# Fitting a helical minibinder to MJ1642

The surface covered here is a helical patch with an adjoining loop, where aliphatic and aromatic side chains lie among charged ones. It belongs to MJ1642, an uncharacterized protein from Methanocaldococcus jannaschii, and the binder was a 94-residue miniprotein.

Target sequence: MEELGRNVDVSIFRILRFMNLRKYIGIDNEMLMYYFGKELSKNLNFKNFKELSNFYKEYKLGRIEMVSENPIKIRIYDCISCSGLPDVGKPLCHFEAGFLAGYIENVFNKKCYIIETHCWGLGNKFCQFEVRLVDNKKSENCFASSGDCNGYFGKNRTKKL

Starting binder: NDLLSPEEREVRDSLLPLIAPVLDKVLEEQGDEVVAGTVSTARAALAAGPSDPEAQQDRIGSANIFAYIYNFYRERGDTEKAERARALRRELLQ

A model of the two together, with the target as the first chain:
């Protein structure tokens, strides 16, 4: 138990989340974090939001709430990735976006589009995500206003002054 | 060469096997977007010139990911996309 329960400073955790790997690999760290999160949640295979919420509490990742089910809106308070960080004009929680997307895709057995609409990096005091299901898993029929139907790394439509 | 120092190559070579399953998933799901974004980054890096540190970093990274993309598409039998990635890498390396 003690060898698994060692505490680390959140700053060290965040350095790993925000490392610039572009020189070595050629892909932005944001993209890698999204897909790391997505693969992790798909493998954890939570059956419902209660299990997801219990995981967040157990591992101290933040306090997660379902704010709306239709449309799907999920909020994280005290997010381990960004809580307390300054407003830098952009969302920061790419791992969490991927983690939530993988959860939603497993539960609904559908692809989804997700954006972070609120973040400490946008000047908010919590993180919030809006999720839209893609109605046909085999279809490339996308209805995002910017043609952002092929994934998270299209254009981010949520902006804050 | 690949524009990395021996130390930097060791870092890349240590990281790449660890993240390869995720990179393959990215390319399976969003390969066209990755290629388009890498092309855009590469063009901006070449236009900015060799004296810009950020542009040099982007040039190196773009060349590395095009090498990965080449192998990914070659292994899938997509010769057109593979050869495009090789040509783009060659352009970045001069």
């Amino acid at each position: 138990m003690e060898e698994l329960g060692r505490n680390v400073d959140v700053s060290i955790f965040r350095i790993l989340r925000f490392m610039n790997l572009r020189k070595y690999i050629g892909i932005d760290n944001e993209m890698l974090m999204y897909y790391f999160g997505k693969e992790l949640s798909k493998n954890l295979n939570f059956k419902n939001f209660k299990e997801l919420s219990n995981f967040y509490k157990e591992y101290k990742l933040g306090r997660i709430e379902m704010v709306s089910e239709n449309p799907i809106k999920i909020r994280i308070y005290d997010c381990i990735s960004c809580s307390g960080l300054p407003d830098v004009g952009k969302p920061l929680c790419h791992f969490e976006a991927g983690f939530l997307a993988g959860y939603i895709e497993n539960v609904f057995n559908k692809k989804c589009y997700i954006i972070e609409t609120h973040c400490w990096g946008l000047g908010n005091k919590f993180c919030q995500f809006e999720v839209r299901l893609v109605d046909n898993k085999k279809s490339e029929n996308c209805f995002a206003s910017s043609g952002d139907c092929n994934g998270y790394f299209g254009k981010n439509r949520t902006k804050k002054l | 060469n690949d524009l990395l120092s021996p130390e930097e190559r060791e870092v890349r070579d240590s990281l790449l096997p660890l993240i390869a399953p995720v990179l393959d998933k990215v390319l399976e799901e969003q390969g066209d977007e990755v290629v388009a974004g890498t092309v855009s980054t590469a063009r901006a890096a070449l236009a900015a010139g060799p004296s810009d540190p950020e542009a040099q970093q982007d040039r190196i990274g773009s060349a590395n990911i095009f090498a990965y993309i080449y192998n990914f598409y070659r292994e899938r039998g997509d010769t057109e996309k593979a050869e495009r990635a090789r040509a783009l890498r060659r352009e970045l390396l001069q």

All structures and outcomes below were computed, so each verdict reflects a predicted interface score and no measured affinity. Changes always refer to binder residues.

## The faces of the first and second helices

Round 1, Ile19Val + Gln30Arg + Ile65Leu, was computed to be favorable and became the current lead. The starting binder could not be placed reliably, but this one could. On its first helix, Val19 rested against target Ile25 and Phe36, and Arg30 against target Tyr35 and Phe153. On the second, Leu65 covered the target's loop at Gly26 and Ile27. These largely nonpolar pairings make chemical sense, though no single change can take the credit.

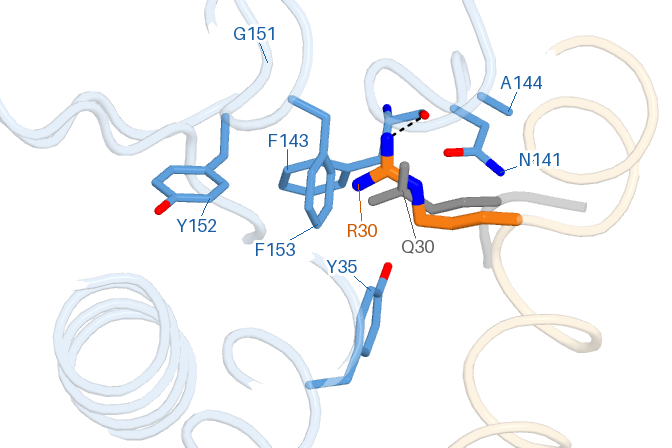
Gln30Arg, with the old side chain in gray, the new in orange, and target residues including Tyr35 and Phe153 in blue. Only one of the repeated predictions is pictured each time, with dashes for its possible hydrogen bonds; a bond that most other predictions lack is treated as absent in the text.

Round 2 tried Leu4Thr + Val22Phe + Asn64Trp, which was inferior by the score and was dropped. In the lead, the binder's loop residue Leu4 touched target Lys23, Val22 met target Tyr35 and Phe36, and Asn64 hydrogen-bonded to the target backbone at Lys23 and Tyr24. The variant had no dependable pose. Crowding by the new rings or loss of those bonds could have been responsible.

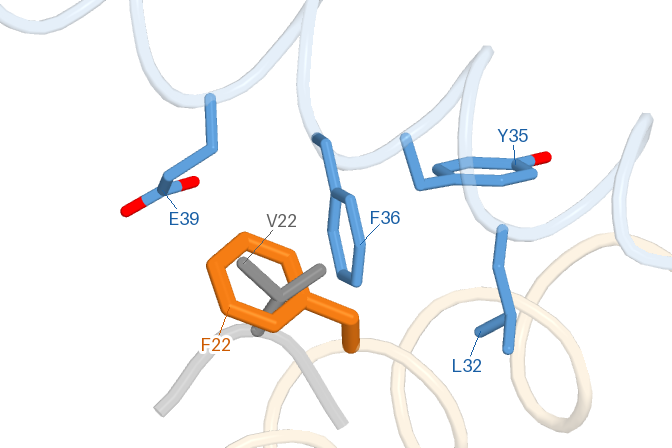
Val22Phe beside target Leu32, Tyr35, Phe36 and Glu39.

With Asp13Arg + Gly37His, round 3 was predicted to bind more tightly, and both changes were kept. Both lay on the first helix, where position 13 made no lasting target contact in either form. His37 reached target Phe153, which glycine had not, and binder Arg12 gained a hydrogen bond to the backbone of target Tyr24. The added ring may have helped, but so might the charge reversal at 13.

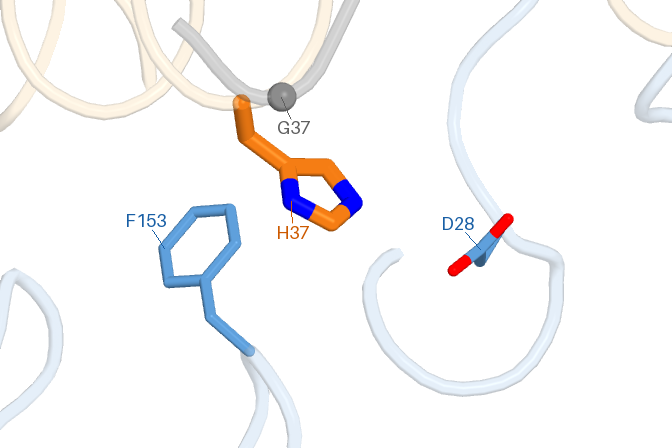
Gly37His with target Asp28 and Phe153.

## Charged residues along the first helix

Arg30Leu + Glu33His, in round 4, scored about level with the current lead and was not kept. Arg30 had formed a hydrogen bond to target Tyr35 and a salt bridge to target Asp148. Leucine simply lay against these and Ser146, while His33 made fuller contact with target Phe153 than glutamate had. The new contacts may have offset the lost ones.

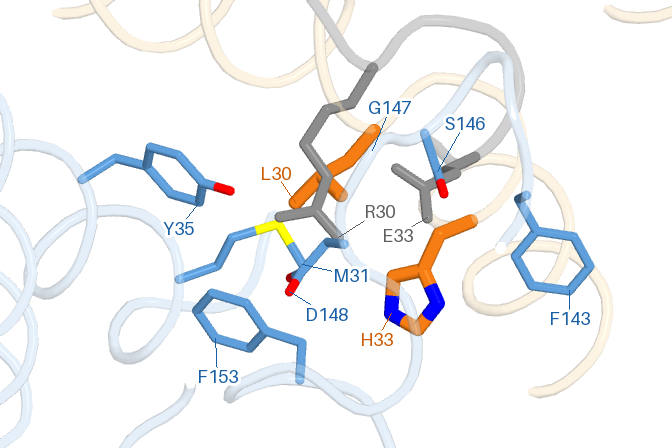
Arg30Leu + Glu33His among target Tyr35, Ser146, Asp148 and Phe153.

In round 5, Arg12Val was computed to be strongly unfavorable. Arginine had both leaned on target Tyr24 and bonded to its backbone, and with valine the binder had no reliable placement. A short, branched side chain presumably could replace neither the reach nor the hydrogen bond, and Arg12 stayed.

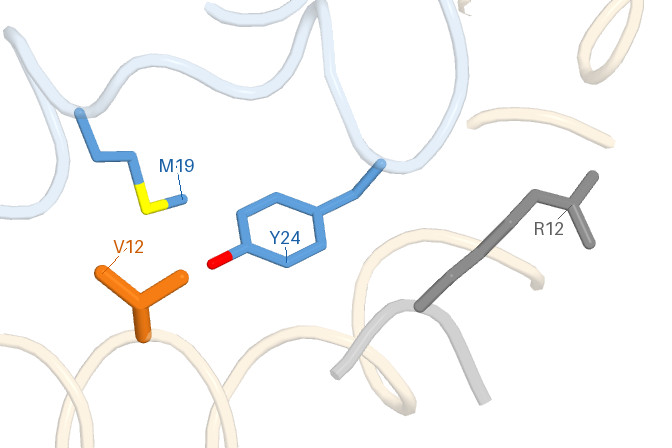
Arg12Val near target Met19 and Tyr24, with the old binder superimposed on the new pose.

Round 6, Glu8Ala, was predicted to bind more weakly and was set aside. Alanine still touched target Tyr24 but gave up the salt bridge to target Lys23. Binder Leu4 also lost its contact with that lysine, and Arg12 its backbone bond, suggesting that the charge pair helped seat this end of the helix.

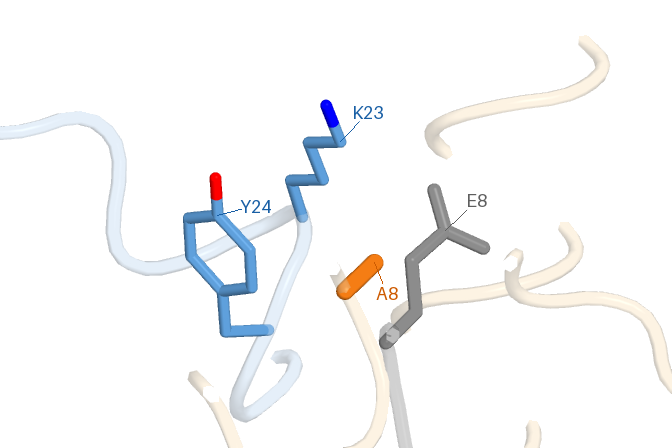
Glu8Ala facing target Lys23 and Tyr24.

## Around the target's loop and the helix that follows

The change in round 7, Asn64Asp, was far inferior by the score and was rejected. From the second helix, asparagine had hydrogen-bonded to the backbone of target Lys23, whereas aspartate left the pose uncertain. The two are nearly the same size, so the likely trouble was putting a negative charge in place of a hydrogen bond donor near backbone carbonyls.

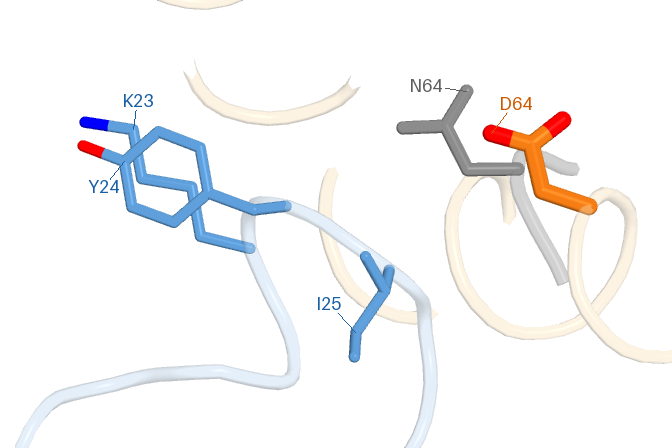
Asn64Asp next to target Lys23, Tyr24 and Ile25.

Round 8 put Asp58Trp on the same helix and was computed to be neutral, leaving the lead as it was. A salt bridge to target Arg22 gave way to packing across target Arg22, Ile27 and Asp28. The broad ring apparently offered about as much as the charge pair.

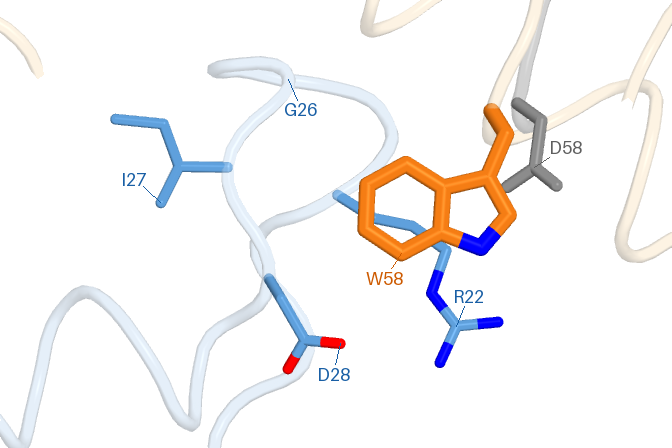
Asp58Trp with target Arg22, Gly26, Ile27 and Asp28.

Glu29Met, on the first helix in round 9, was predicted to bind much more weakly and was discarded. Glutamate had only grazed target Tyr35, yet the methionine variant could not be positioned with confidence. The contacts do not explain so large an effect.

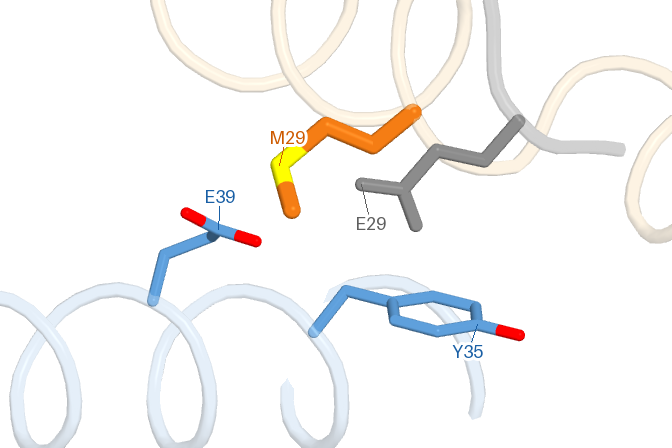
Glu29Met beside target Tyr35 and Glu39.

Round 10 combined Thr41Glu + Ile60Gln + Asn64Leu, was computed to be unfavorable, and went no further. Thr41 had brushed target Arg22. In the shifted pose, Glu41 formed a salt bridge with target Arg157 but also sat near the like charge of target Asp28. Gln60 lost isoleucine's contact with target Lys23, and Leu64 traded the backbone hydrogen bond for packing on target Ile25. Any of the three could have contributed.

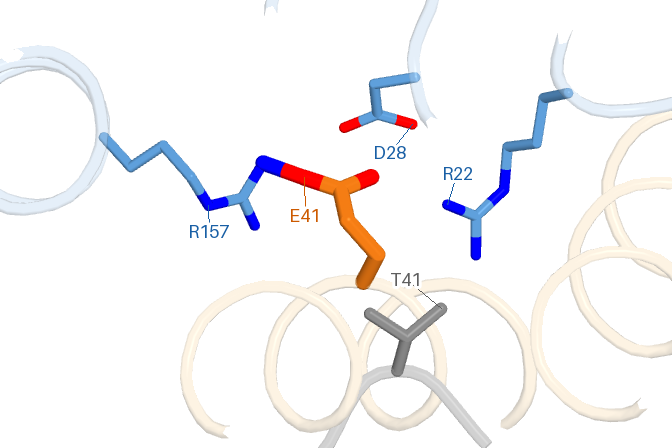
Thr41Glu among target Arg22, Asp28 and Arg157.

## The aromatic patch around target Tyr35

Arg30His made little difference to the score in round 11, so arginine remained. Histidine gave up the bonds to target Tyr35 and Asp148, instead lying against Tyr35 and hydrogen-bonding to target Glu39 as the binder shifted. As in round 4, the salt bridge seemed replaceable.

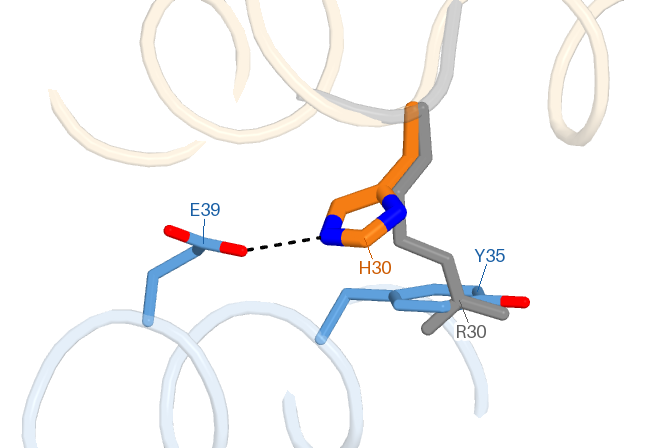
Arg30His near target Tyr35 and Glu39, with the old binder overlaid on the new pose.

Round 12, His37Val, was inferior by the score and was not adopted. The side chain's contact moved from target Phe153 to Phe143, and binder Glu29 came close to the like charge of target Glu39. This single change showed a preference for histidine over valine, perhaps because a flat, polar ring better suits a site with both aromatic and acidic neighbors.

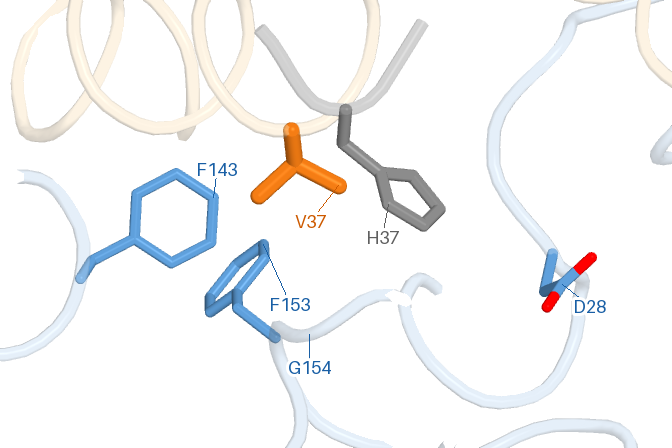
His37Val with target Asp28, Phe143 and Phe153.

In round 13, Arg30Tyr was superior by the score and became the current lead. In place of arginine's polar bonds, tyrosine packed against target Tyr35 and Lys38. The binder shifted, bringing its Leu15 onto target Met19 and its Val22 and Leu23 onto target Leu32, while some contacts, including Val19 with target Ile25, lapsed. Since histidine, and leucine alongside Glu33His, had only matched arginine, the larger aromatic ring may have been what mattered.

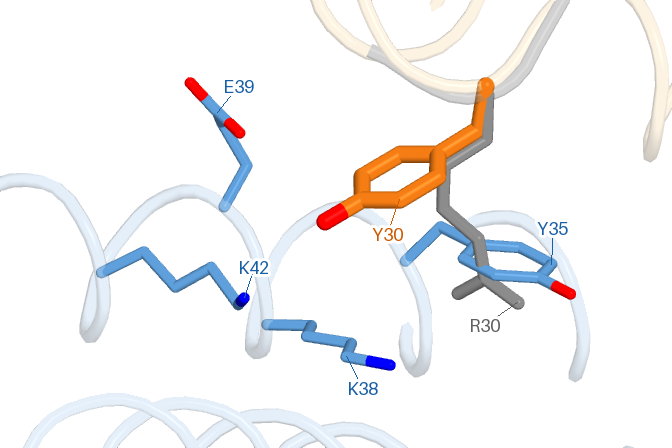
Arg30Tyr with target Tyr35, Lys38, Glu39 and Lys42, the old binder superimposed on the new pose.

## The second helix opposite target Lys23

Round 14, Gly61Ser, was predicted to bind more tightly and was carried forward. Glycine had made only glancing contact with target Arg22, Ile25 and Gly26. Serine added a hydrogen bond to the backbone of target Lys23, probably helped by being small enough for this close approach.

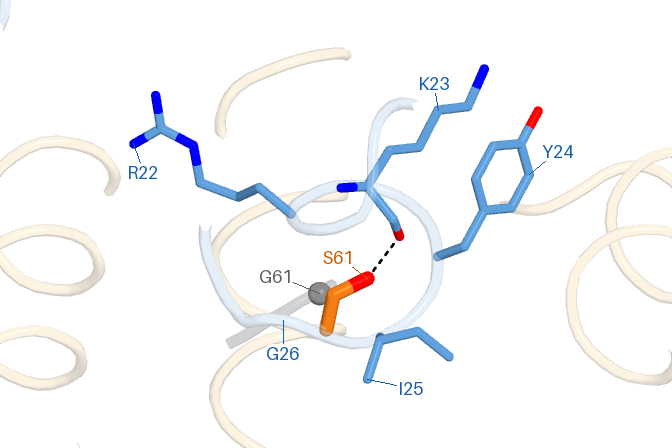
Gly61Ser against the target stretch from Arg22 to Gly26.

## The whole interface

The best design overall came from round 14: NDLLSPEEREVRRSLLPLVAPVLDKVLEEYGDEVVAHTVSTARAALAAGPSDPEAQQDRISSANLFAYIYNFYRERGDTEKAERARALRRELLQ

It carried Asp13Arg + Ile19Val + Gln30Tyr + Gly37His + Gly61Ser + Ile65Leu and was far superior to the start by the score, although its interface was predicted with only moderate confidence.

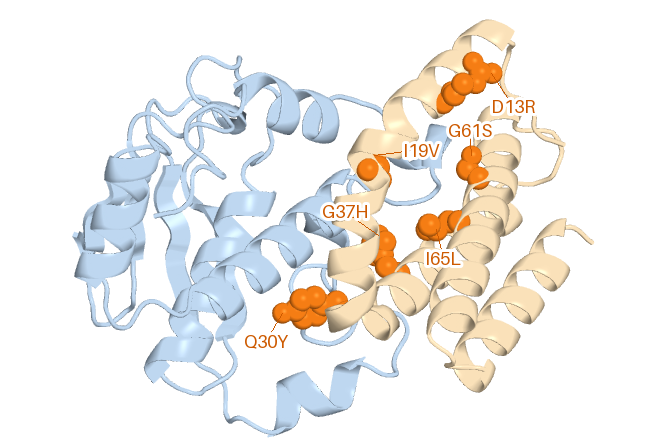
The final complex, with the target in pale blue, the binder in pale orange, and side chains that differ from the start as orange spheres.

Around target Lys23 and Tyr24, the predictions favor glutamate at binder position 8 for a salt bridge, a long arginine at 12 against the tyrosine, and a small hydrogen-bonding serine at 61. They also favor asparagine at 64, though it was tested only before Ser61 arrived and was not among the final contacts.

Across the target's nonpolar surface, the favored design places aliphatic residues at 15, 16, 22, 23, 26, 34 and 65, none tested alone. At the aromatic patch, the predictions prefer tyrosine at 30 and histidine at 37, while position 58 accepts aspartate or tryptophan beside target Arg22. They argue against short nonpolar side chains at 8, 12 and 37, a negative charge at 64, and methionine in place of Glu29. Bulky rings at 22 and 64 are also suspect, but were tried only in combination.